The binder covers a surface formed by two helices and a short stretch of loop on a DUF4936 family protein from Pseudomonadota. One of these helices displays alanines, serines, a threonine and an aspartate, while the other offers proline, valine, threonine, more alanines and another aspartate.

Target sequence, which may be one domain of the protein: MTDLYVYYRVARPRLTEARAAAAAVLDTMAASSGVTGTLHQRADDALTWMEVYRNIPDADPFLVTLDAAVDAAGLMACLDGERHVERFILCA

Starting binder, a minibinder of 87 residues: SLEERKKRLREKIARQSEGLSDEEKELIEKLYEMFRRRHAARPEGLSEEEIEVKALAALSIVIKAAKKQAREKGSSVKEELRSLLNA

Structure prediction before any mutation:
Amino acid sequence: MTDLYVYYRVARPRLTEARAAAAAVLDTMAASSGVTGTLHQRADDALTWMEVYRNIPDADPFLVTLDAAVDAAGLMACLDGERHVERFILCA
Amino acid sequence: SLEERKKRLREKIARQSEGLSDEEKELIEKLYEMFRRRHAARPEGLSEEEIEVKALAALSIVIKAAKKQAREKGSSVKEELRSLLNA
């Protein structure tokens, strides 16, 4: 079981587009994997967002589909800087 | 409109399905029904048209990903689609 934390900074002029793109990504992952993600903003910076996906059975195929969903939604064009993906597993 | 978007998605999926085997098309139908059921179960209470559009959008993305993976790994589209159905 893997948890994914995906974070990035949204370019302010593209905020509306970014919100729609992120929603489309979460929708795709909910349908294709059954994992319902949540979208968060940093408490002290509304343009820094984090997508949280919990309890992923197999992270590798999940990440392939996630990358395809990001591409289809055009999310990268809405960002200021890079998109970061971090994978966590439960400590033994 | 949702109706126009649904039409475009169905046309796109038809093009993506060209040349696929009968078994691969069957797997795509099963994936579509699975995606529809997952969206229908969401607490937001999505409308039937919203559910259909969202399921078609996810399906188009998944078909593209399966083809890419089959190409890159030297596997088959069938194997990649079956893997998604069992996930």
């Amino acid at each position: 079981m893997t948890d994914l934390y995906v974070y990035y900074r949204v370019a302010r002029p593209r905020l509306t587009e970014a919100r729609a793109a992120a929603a489309a990504v979460l929708d795709t992952m909910a349908a294709s994997s059954g994992v319902t993600g949540t979208l968060h903003q940093r408490a002290d910076d509304a343009l820094t967002w984090m997508e949280v996906y919990r309890n992923i059975p197999d992270a590798d195929p999940f990440l392939v589909t996630l990358d395809a969903a990001v591409d289809a939604a055009g999310l990268m064009a809405c960002l200021d800087g890079e998109r970061h993906v971090e994978r966590f597993i439960l400590c033994a | 409109s949702l109706e126009e978007r649904k039409k475009r998605l169905r046309e796109k999926i038809a093009r993506q399905s060209e040349g696929l085997s009968d078994e691969e098309k069957e797997l795509i139908e099963k994936l579509y029904e699975m995606f529809r059921r997952r969206h229908a179960a969401r607490p937001e209470g999505l409308s039937e048209e919203e559910i259909e559009v969202k399921a078609l959008a996810a399906l188009s993305i998944v078909i593209k990903a399966a083809k890419k993976q089959a190409r890159e790994k030297g596997s088959s589209v069938k194997e990649e689609l079956r893997s998604l159905l069992n996930a």

All the structures and binding outcomes here come from computation, and none has been measured. Every substitution is in the binder, and each design is built on and compared with the template, meaning the best design so far.

Q: Is changing phenylalanine 35 to tyrosine, histidine 39 to lysine and lysine 64 to arginine an upgrade?

A: No, a predicted downgrade. In binder helix 2, Tyr35 still lies against target Ala31 and Ser32, and Lys39 forms a salt bridge with target Asp27. In helix 3, however, Arg64 trades a salt bridge to target Asp71 for contact with Ala72. The binder's Arg38 also loses its hold on target Ala31 and Gly34. These losses may outweigh the new charge pair.

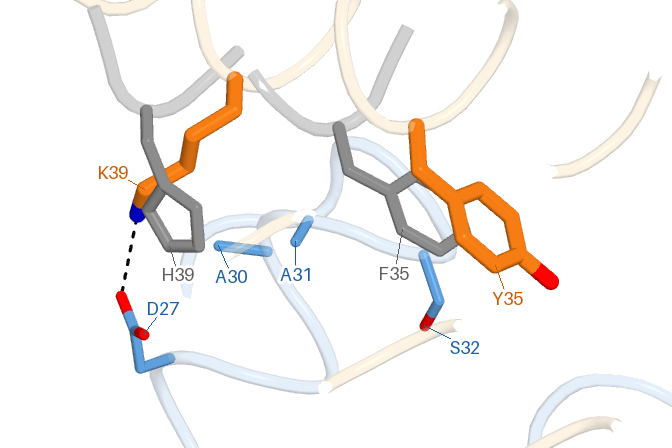
Phenylalanine 35 to tyrosine and histidine 39 to lysine near Asp27, Ala31 and Ser32, with old side chains gray, new ones orange and target residues blue. Each close-up shows one of several predicted models, with close polar atoms joined by dashes; only those that persist from model to model count as bonds in the text.

Q: Could you check whether glutamine 69 to methionine gives the target a stronger partner?

A: No, a weaker one in the prediction. Gln69, in helix 3, touches target Val64. Methionine also reaches Pro61, and binder Ala65 meets target Thr65. Meanwhile binder Arg38 loses its hydrogen bond to the backbone of target Ser32, which may offset the added packing.

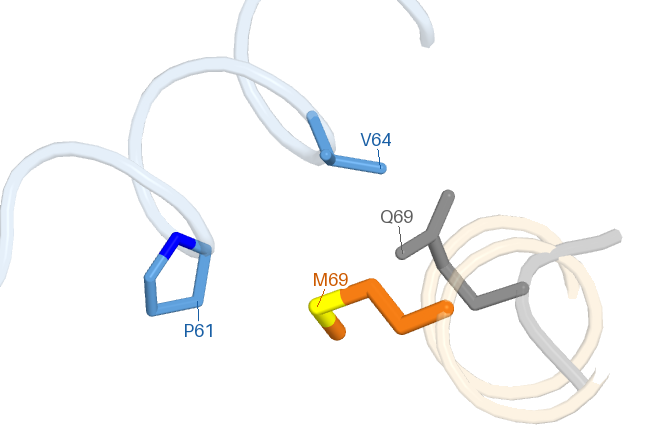
Glutamine 69 to methionine beside target Pro61 and Val64.

Q: Real talk, is changing lysine 25 to isoleucine, methionine 34 to glutamine and glutamine 69 to glycine good or bad news?

A: Bad news: predicted binding suffers. Position 25 makes no lasting contact either way, and Gln34 only grazes target Ser32. Gly69 gives up target Val64, although binder Ala65 picks it up. Glycine may also loosen helix 3, but its share of the decline is unknown.

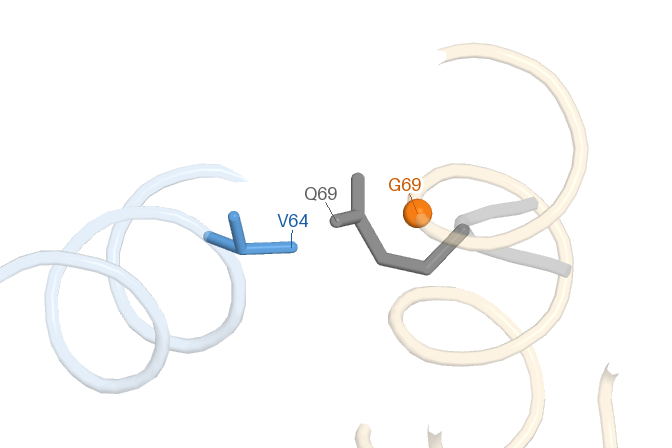
Glutamine 69 to glycine beside target Val64.

Q: How does arginine 38 to glutamine rate: helps, hurts or neutral?

A: It hurts predicted binding badly. From helix 2, Arg38 hydrogen bonds to the backbone of target Ala31 and Ser32 and rests against Ala31 and Gly34, where the target's helix ends. With glutamine, no reliable bound arrangement emerges. Helix ends expose carbonyl oxygens, which probably suit arginine's long, positively charged hydrogen-bond donor better than a shorter, neutral amide.

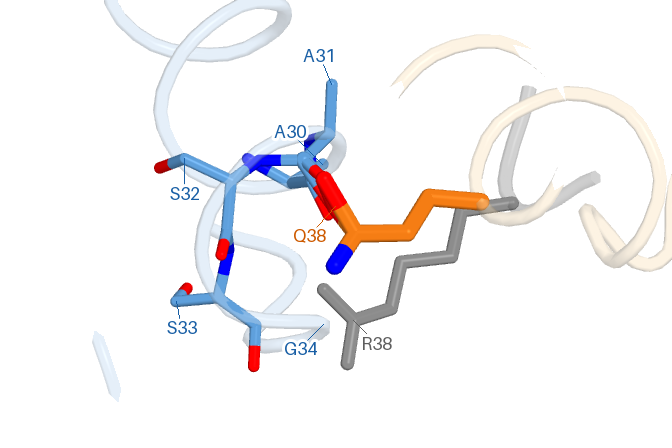
Arginine 38 to glutamine near target Ala30 through Gly34.

Q: Does isoleucine 61 to lysine favor binding or disfavor it?

A: It strongly disfavors it, by prediction. Ile61, in helix 3, sits among target Thr28, Ala68, Ala69 and Ala72, bridging both target helices. The lysine design finds no dependable placement, plausibly because burying a charge in this largely nonpolar patch is costly.

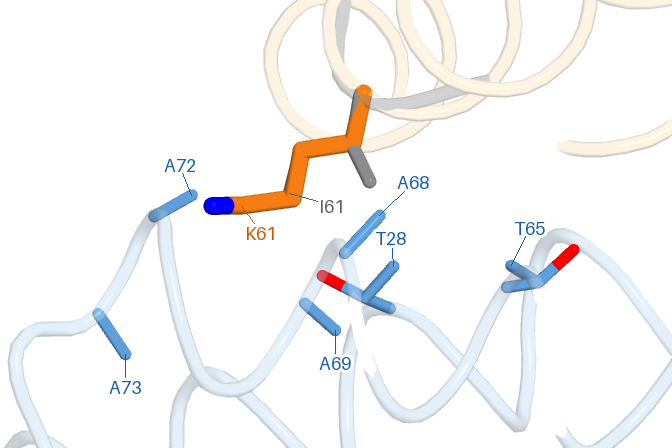
Isoleucine 61 to lysine, laid onto the template's pose, near target Thr28, Ala68, Ala69 and Ala72.

Q: Is arginine 38 to tyrosine an upgrade?

A: No, a steep predicted downgrade. The ring leans on target Ala30 and Ala31 but makes none of arginine's backbone hydrogen bonds. Binder Arg42 also loses its salt bridge to target Asp27, and binder Lys54 its packing there, suggesting that the disturbance spreads.

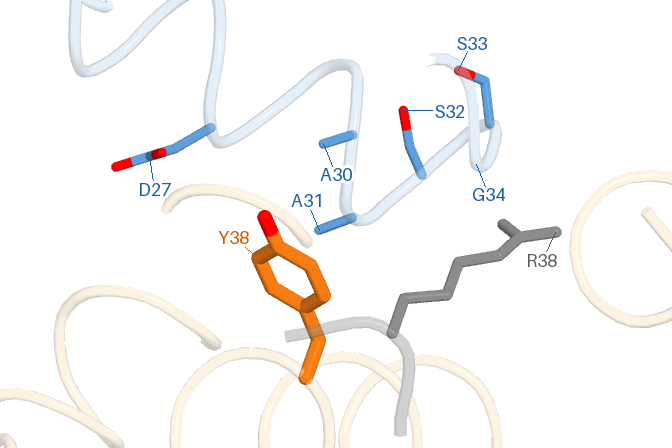
Arginine 38 to tyrosine near target Asp27 and Ala30 through Gly34.

Q: Could you check whether changing phenylalanine 35 to methionine, arginine 38 to lysine and histidine 39 to methionine makes a stronger partner?

A: No, a weaker one is predicted. Met35 preserves the contacts with target Ala31 and Ser32, while Met39 keeps Ala31 and drops Asp27. Lys38 touches target Ser33 and Gly34 without the backbone hydrogen bonds. Positive charge alone may be insufficient there, though the other substitutions cloud that reading.

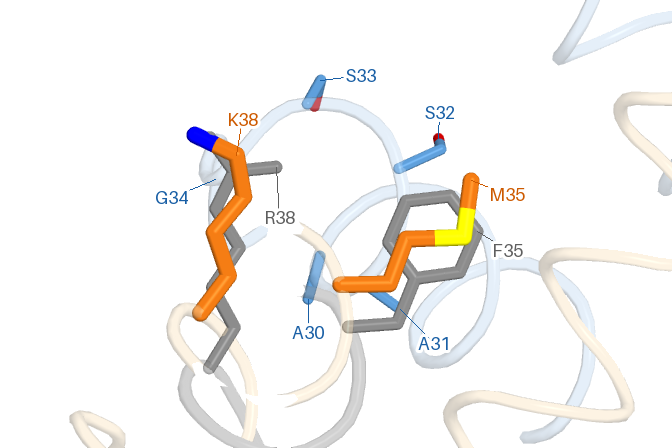
Arginine 38 to lysine and phenylalanine 35 to methionine near target Ala30 through Gly34.

Q: Real talk, is changing arginine 38 to tryptophan, arginine 42 to lysine and isoleucine 61 to methionine good or bad news?

A: Very bad news for predicted binding. The template uses these positions for backbone hydrogen bonds, a salt bridge from a loop to target Asp27, and packing between the target's helices, respectively. This design has no trustworthy docked structure. Losing Arg38 is a likely contributor, but the effects cannot be separated.

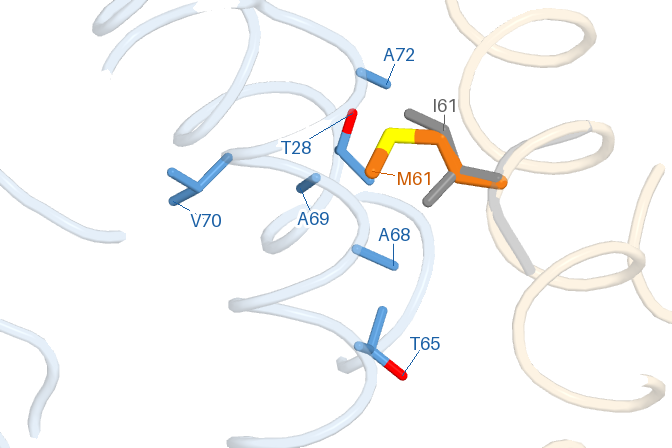
Isoleucine 61 to methionine, laid onto the template's pose, near target Thr28, Ala68, Ala69 and Ala72.

Q: How does arginine 38 to histidine rate: helps, hurts or neutral?

A: It hurts, and the predicted drop is large. His38 touches target Ala30 and Ala31 and keeps the backbone hydrogen bond to Ala31, but misses Ser32. Binder His39 and Lys54 stop packing against target Asp27, and binder Ala58 leaves target Thr28. Histidine seems too short to reproduce arginine's hold.

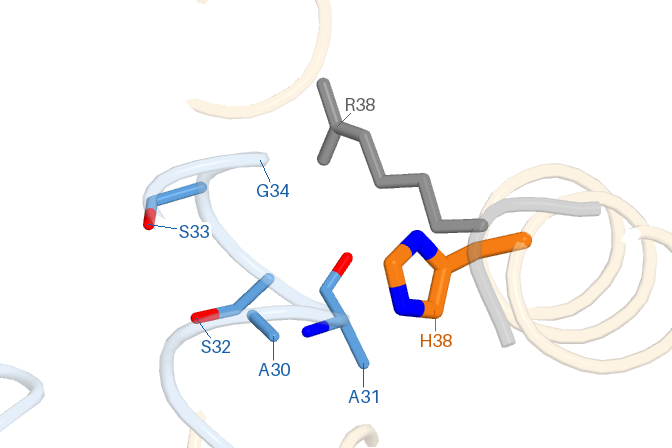
Arginine 38 to histidine near target Ala30 through Gly34.

Q: Does isoleucine 61 to valine favor binding or disfavor it?

A: It favors it in the prediction, and this design becomes the template. Valine, one carbon smaller, keeps target Thr28, Ala68 and Ala69 and lets go of Ala72. A compact nonpolar group may sit more comfortably here, although the contacts alone do not explain the gain.

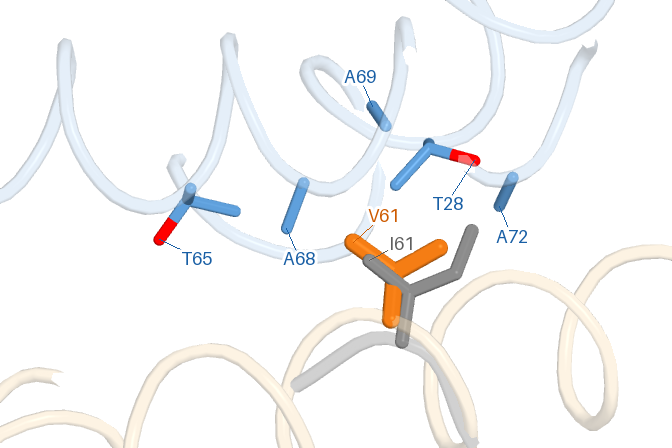
Isoleucine 61 to valine among target Thr28, Thr65, Ala68, Ala69 and Ala72.

Q: With Val61 in place, is glutamine 69 to methionine an upgrade?

A: Yes, a predicted upgrade, and it is carried forward. As before, methionine adds target Pro61 to Val64, both good partners for a flexible nonpolar chain, and binder Ala65 meets target Thr65. This time no other contact is lost. The earlier Met69 design differs only in having Ile61, so the value of methionine appears to depend on how helix 3 is seated.

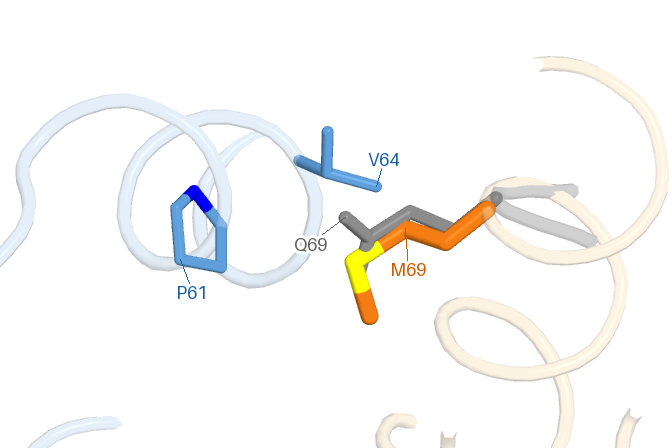
Glutamine 69 to methionine beside target Pro61 and Val64.

Q: Could you check whether histidine 39 to methionine gives the target a stronger partner?

A: Yes, a stronger one by prediction, so Met39 joins the template. Histidine touches target Asp27 and Ala31, whereas methionine lies across Ala30 and Ala31, whose methyl groups suit it. Binder Arg38 also gains a backbone hydrogen bond to target Ser32 and contact with Ser33. The earlier Met39 design lacked Arg38, which may have masked the benefit.

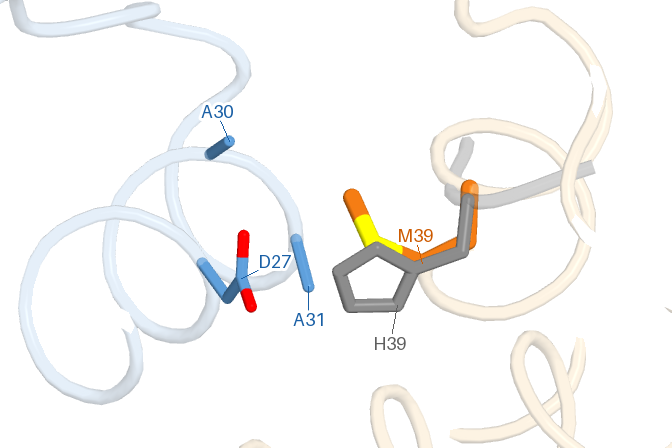
Histidine 39 to methionine near target Asp27, Ala30 and Ala31.

Q: Real talk, is changing phenylalanine 35 to leucine, lysine 64 to proline and lysine 68 to aspartate good or bad news?

A: Bad news: predicted binding falls sharply. Leu35 retains target Ala31 and Ser32, and position 68 still just brushes target Val64. Pro64 forfeits the salt bridge to target Asp71 and may distort helix 3. Binder Arg38 and Met39 shed some packing, and binder Glu44 comes near the like-charged target Asp27. Proline is a plausible culprit, though it is not tested alone.

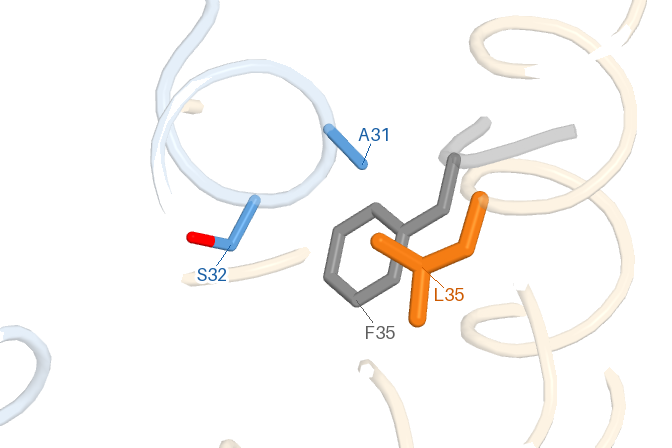
Phenylalanine 35 to leucine beside target Ala31 and Ser32.

Q: How does changing glutamate 29 to arginine, methionine 34 to glutamine and leucine 84 to phenylalanine rate: helps, hurts or neutral?

A: It helps predicted binding, and all three substitutions enter the template. Positions 29 and 34, in helix 2, make no sustained target contact before or after. Phe84, in helix 4, reaches target Thr65, which leucine does not. The larger ring may extend the interface, but the credit belongs to the set.

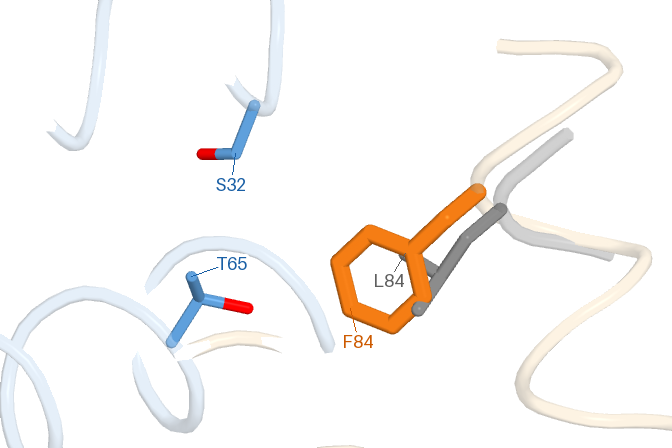
Leucine 84 to phenylalanine, with target Ser32 and Thr65.

Q: Does changing arginine 42 to histidine, valine 61 to tryptophan and phenylalanine 84 to tyrosine favor binding or disfavor it?

A: It is predicted to disfavor it, and the binder docks differently. Arg42 only skims target Asp27 and Ala30, whereas His42 hydrogen bonds to target Asp60. Trp61 moves to target Ser32, Ser33, Pro61 and Phe62. Tyr84 leaves target Thr65 for Thr28, Ala68 and Ala72, roughly valine's former place. Tryptophan may be too bulky for the original fit.

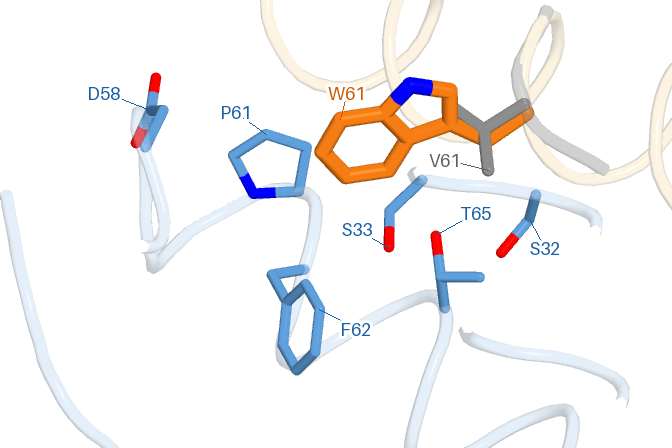
Valine 61 to tryptophan, with the old binder laid onto the new pose, near target Ser32, Ser33, Pro61 and Phe62.

Q: Is changing methionine 39 to leucine, lysine 64 to arginine and methionine 69 to asparagine an upgrade?

A: No, a major predicted downgrade. Arg64 preserves the salt bridge to target Asp71, but Leu39 loses target Ala30, and Asn69 loses target Pro61 and scarcely reaches Val64. Binder Ala65 also parts from Val64. Thinner nonpolar coverage of both target helices is the likeliest explanation.

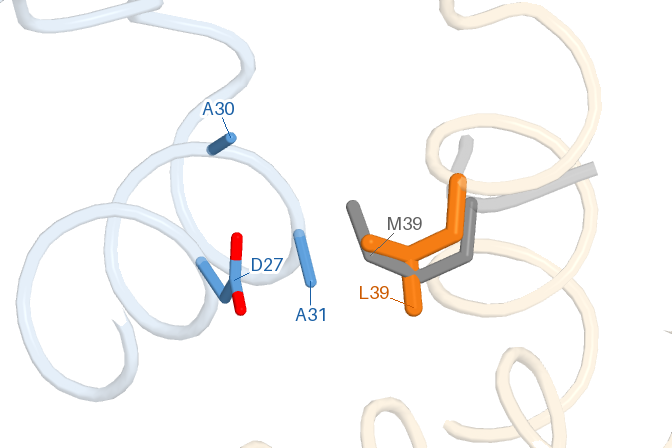
Methionine 39 to leucine near target Asp27, Ala30 and Ala31.

Q: Could you check whether lysine 54 to arginine gives the target a stronger partner?

A: No, the computed partner is weaker, and Lys54 stays. From helix 3, either side chain lies against target Asp27 and forms a salt bridge with it, so the contacts leave the decline unexplained.

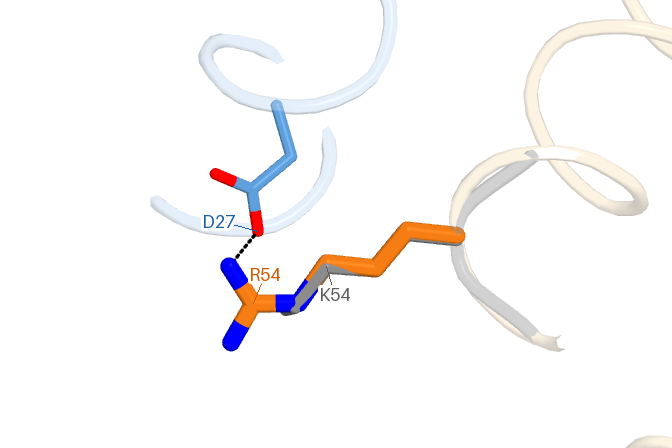
Lysine 54 to arginine beside target Asp27.

The best design overall carries Arg29, Gln34, Met39, Val61, Met69 and Phe84. It is predicted to bind far better than the starting binder, with a confidently modelled interface.

Final sequence: SLEERKKRLREKIARQSEGLSDEEKELIRKLYEQFRRRMAARPEGLSEEEIEVKALAALSVVIKAAKKMAREKGSSVKEELRSFLNA

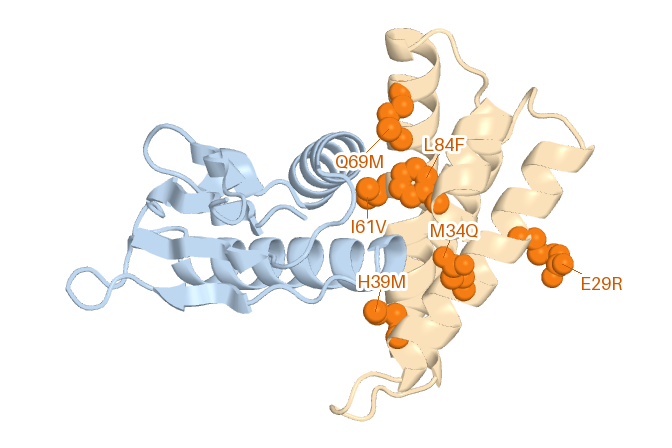
The final complex, with the target pale blue, the binder pale orange and side chains that differ from the start as orange spheres.

For this target, the predictions favor a nonpolar binder face held by a few well-placed positive side chains. Arginine at binder position 38 bonds to the backbone of target Ala31 and Ser32, and every design replacing it fares worse. Position 61 does best with compact, nonpolar valine against target Thr28, Ala68 and Ala69. Lysines at 54 and 64 pair with target Asp27 and Asp71, respectively.

Around these, the favored binder has Phe35 on target Ala31 and Ser32, Met39 on target Ala30 and Ala31, and, provided Val61 is present, Met69 on target Pro61 and Val64. Binder Ala58 and Ala65 allow close approach, and Phe84 meets target Thr65, though its separate worth is untested.

The predictions argue against replacing Arg38, putting lysine at 61 or swapping Lys54 for arginine. Less certainly, since these substitutions come in groups, they also discourage a bulky ring at 61, proline within helix 3 and short side chains at 69.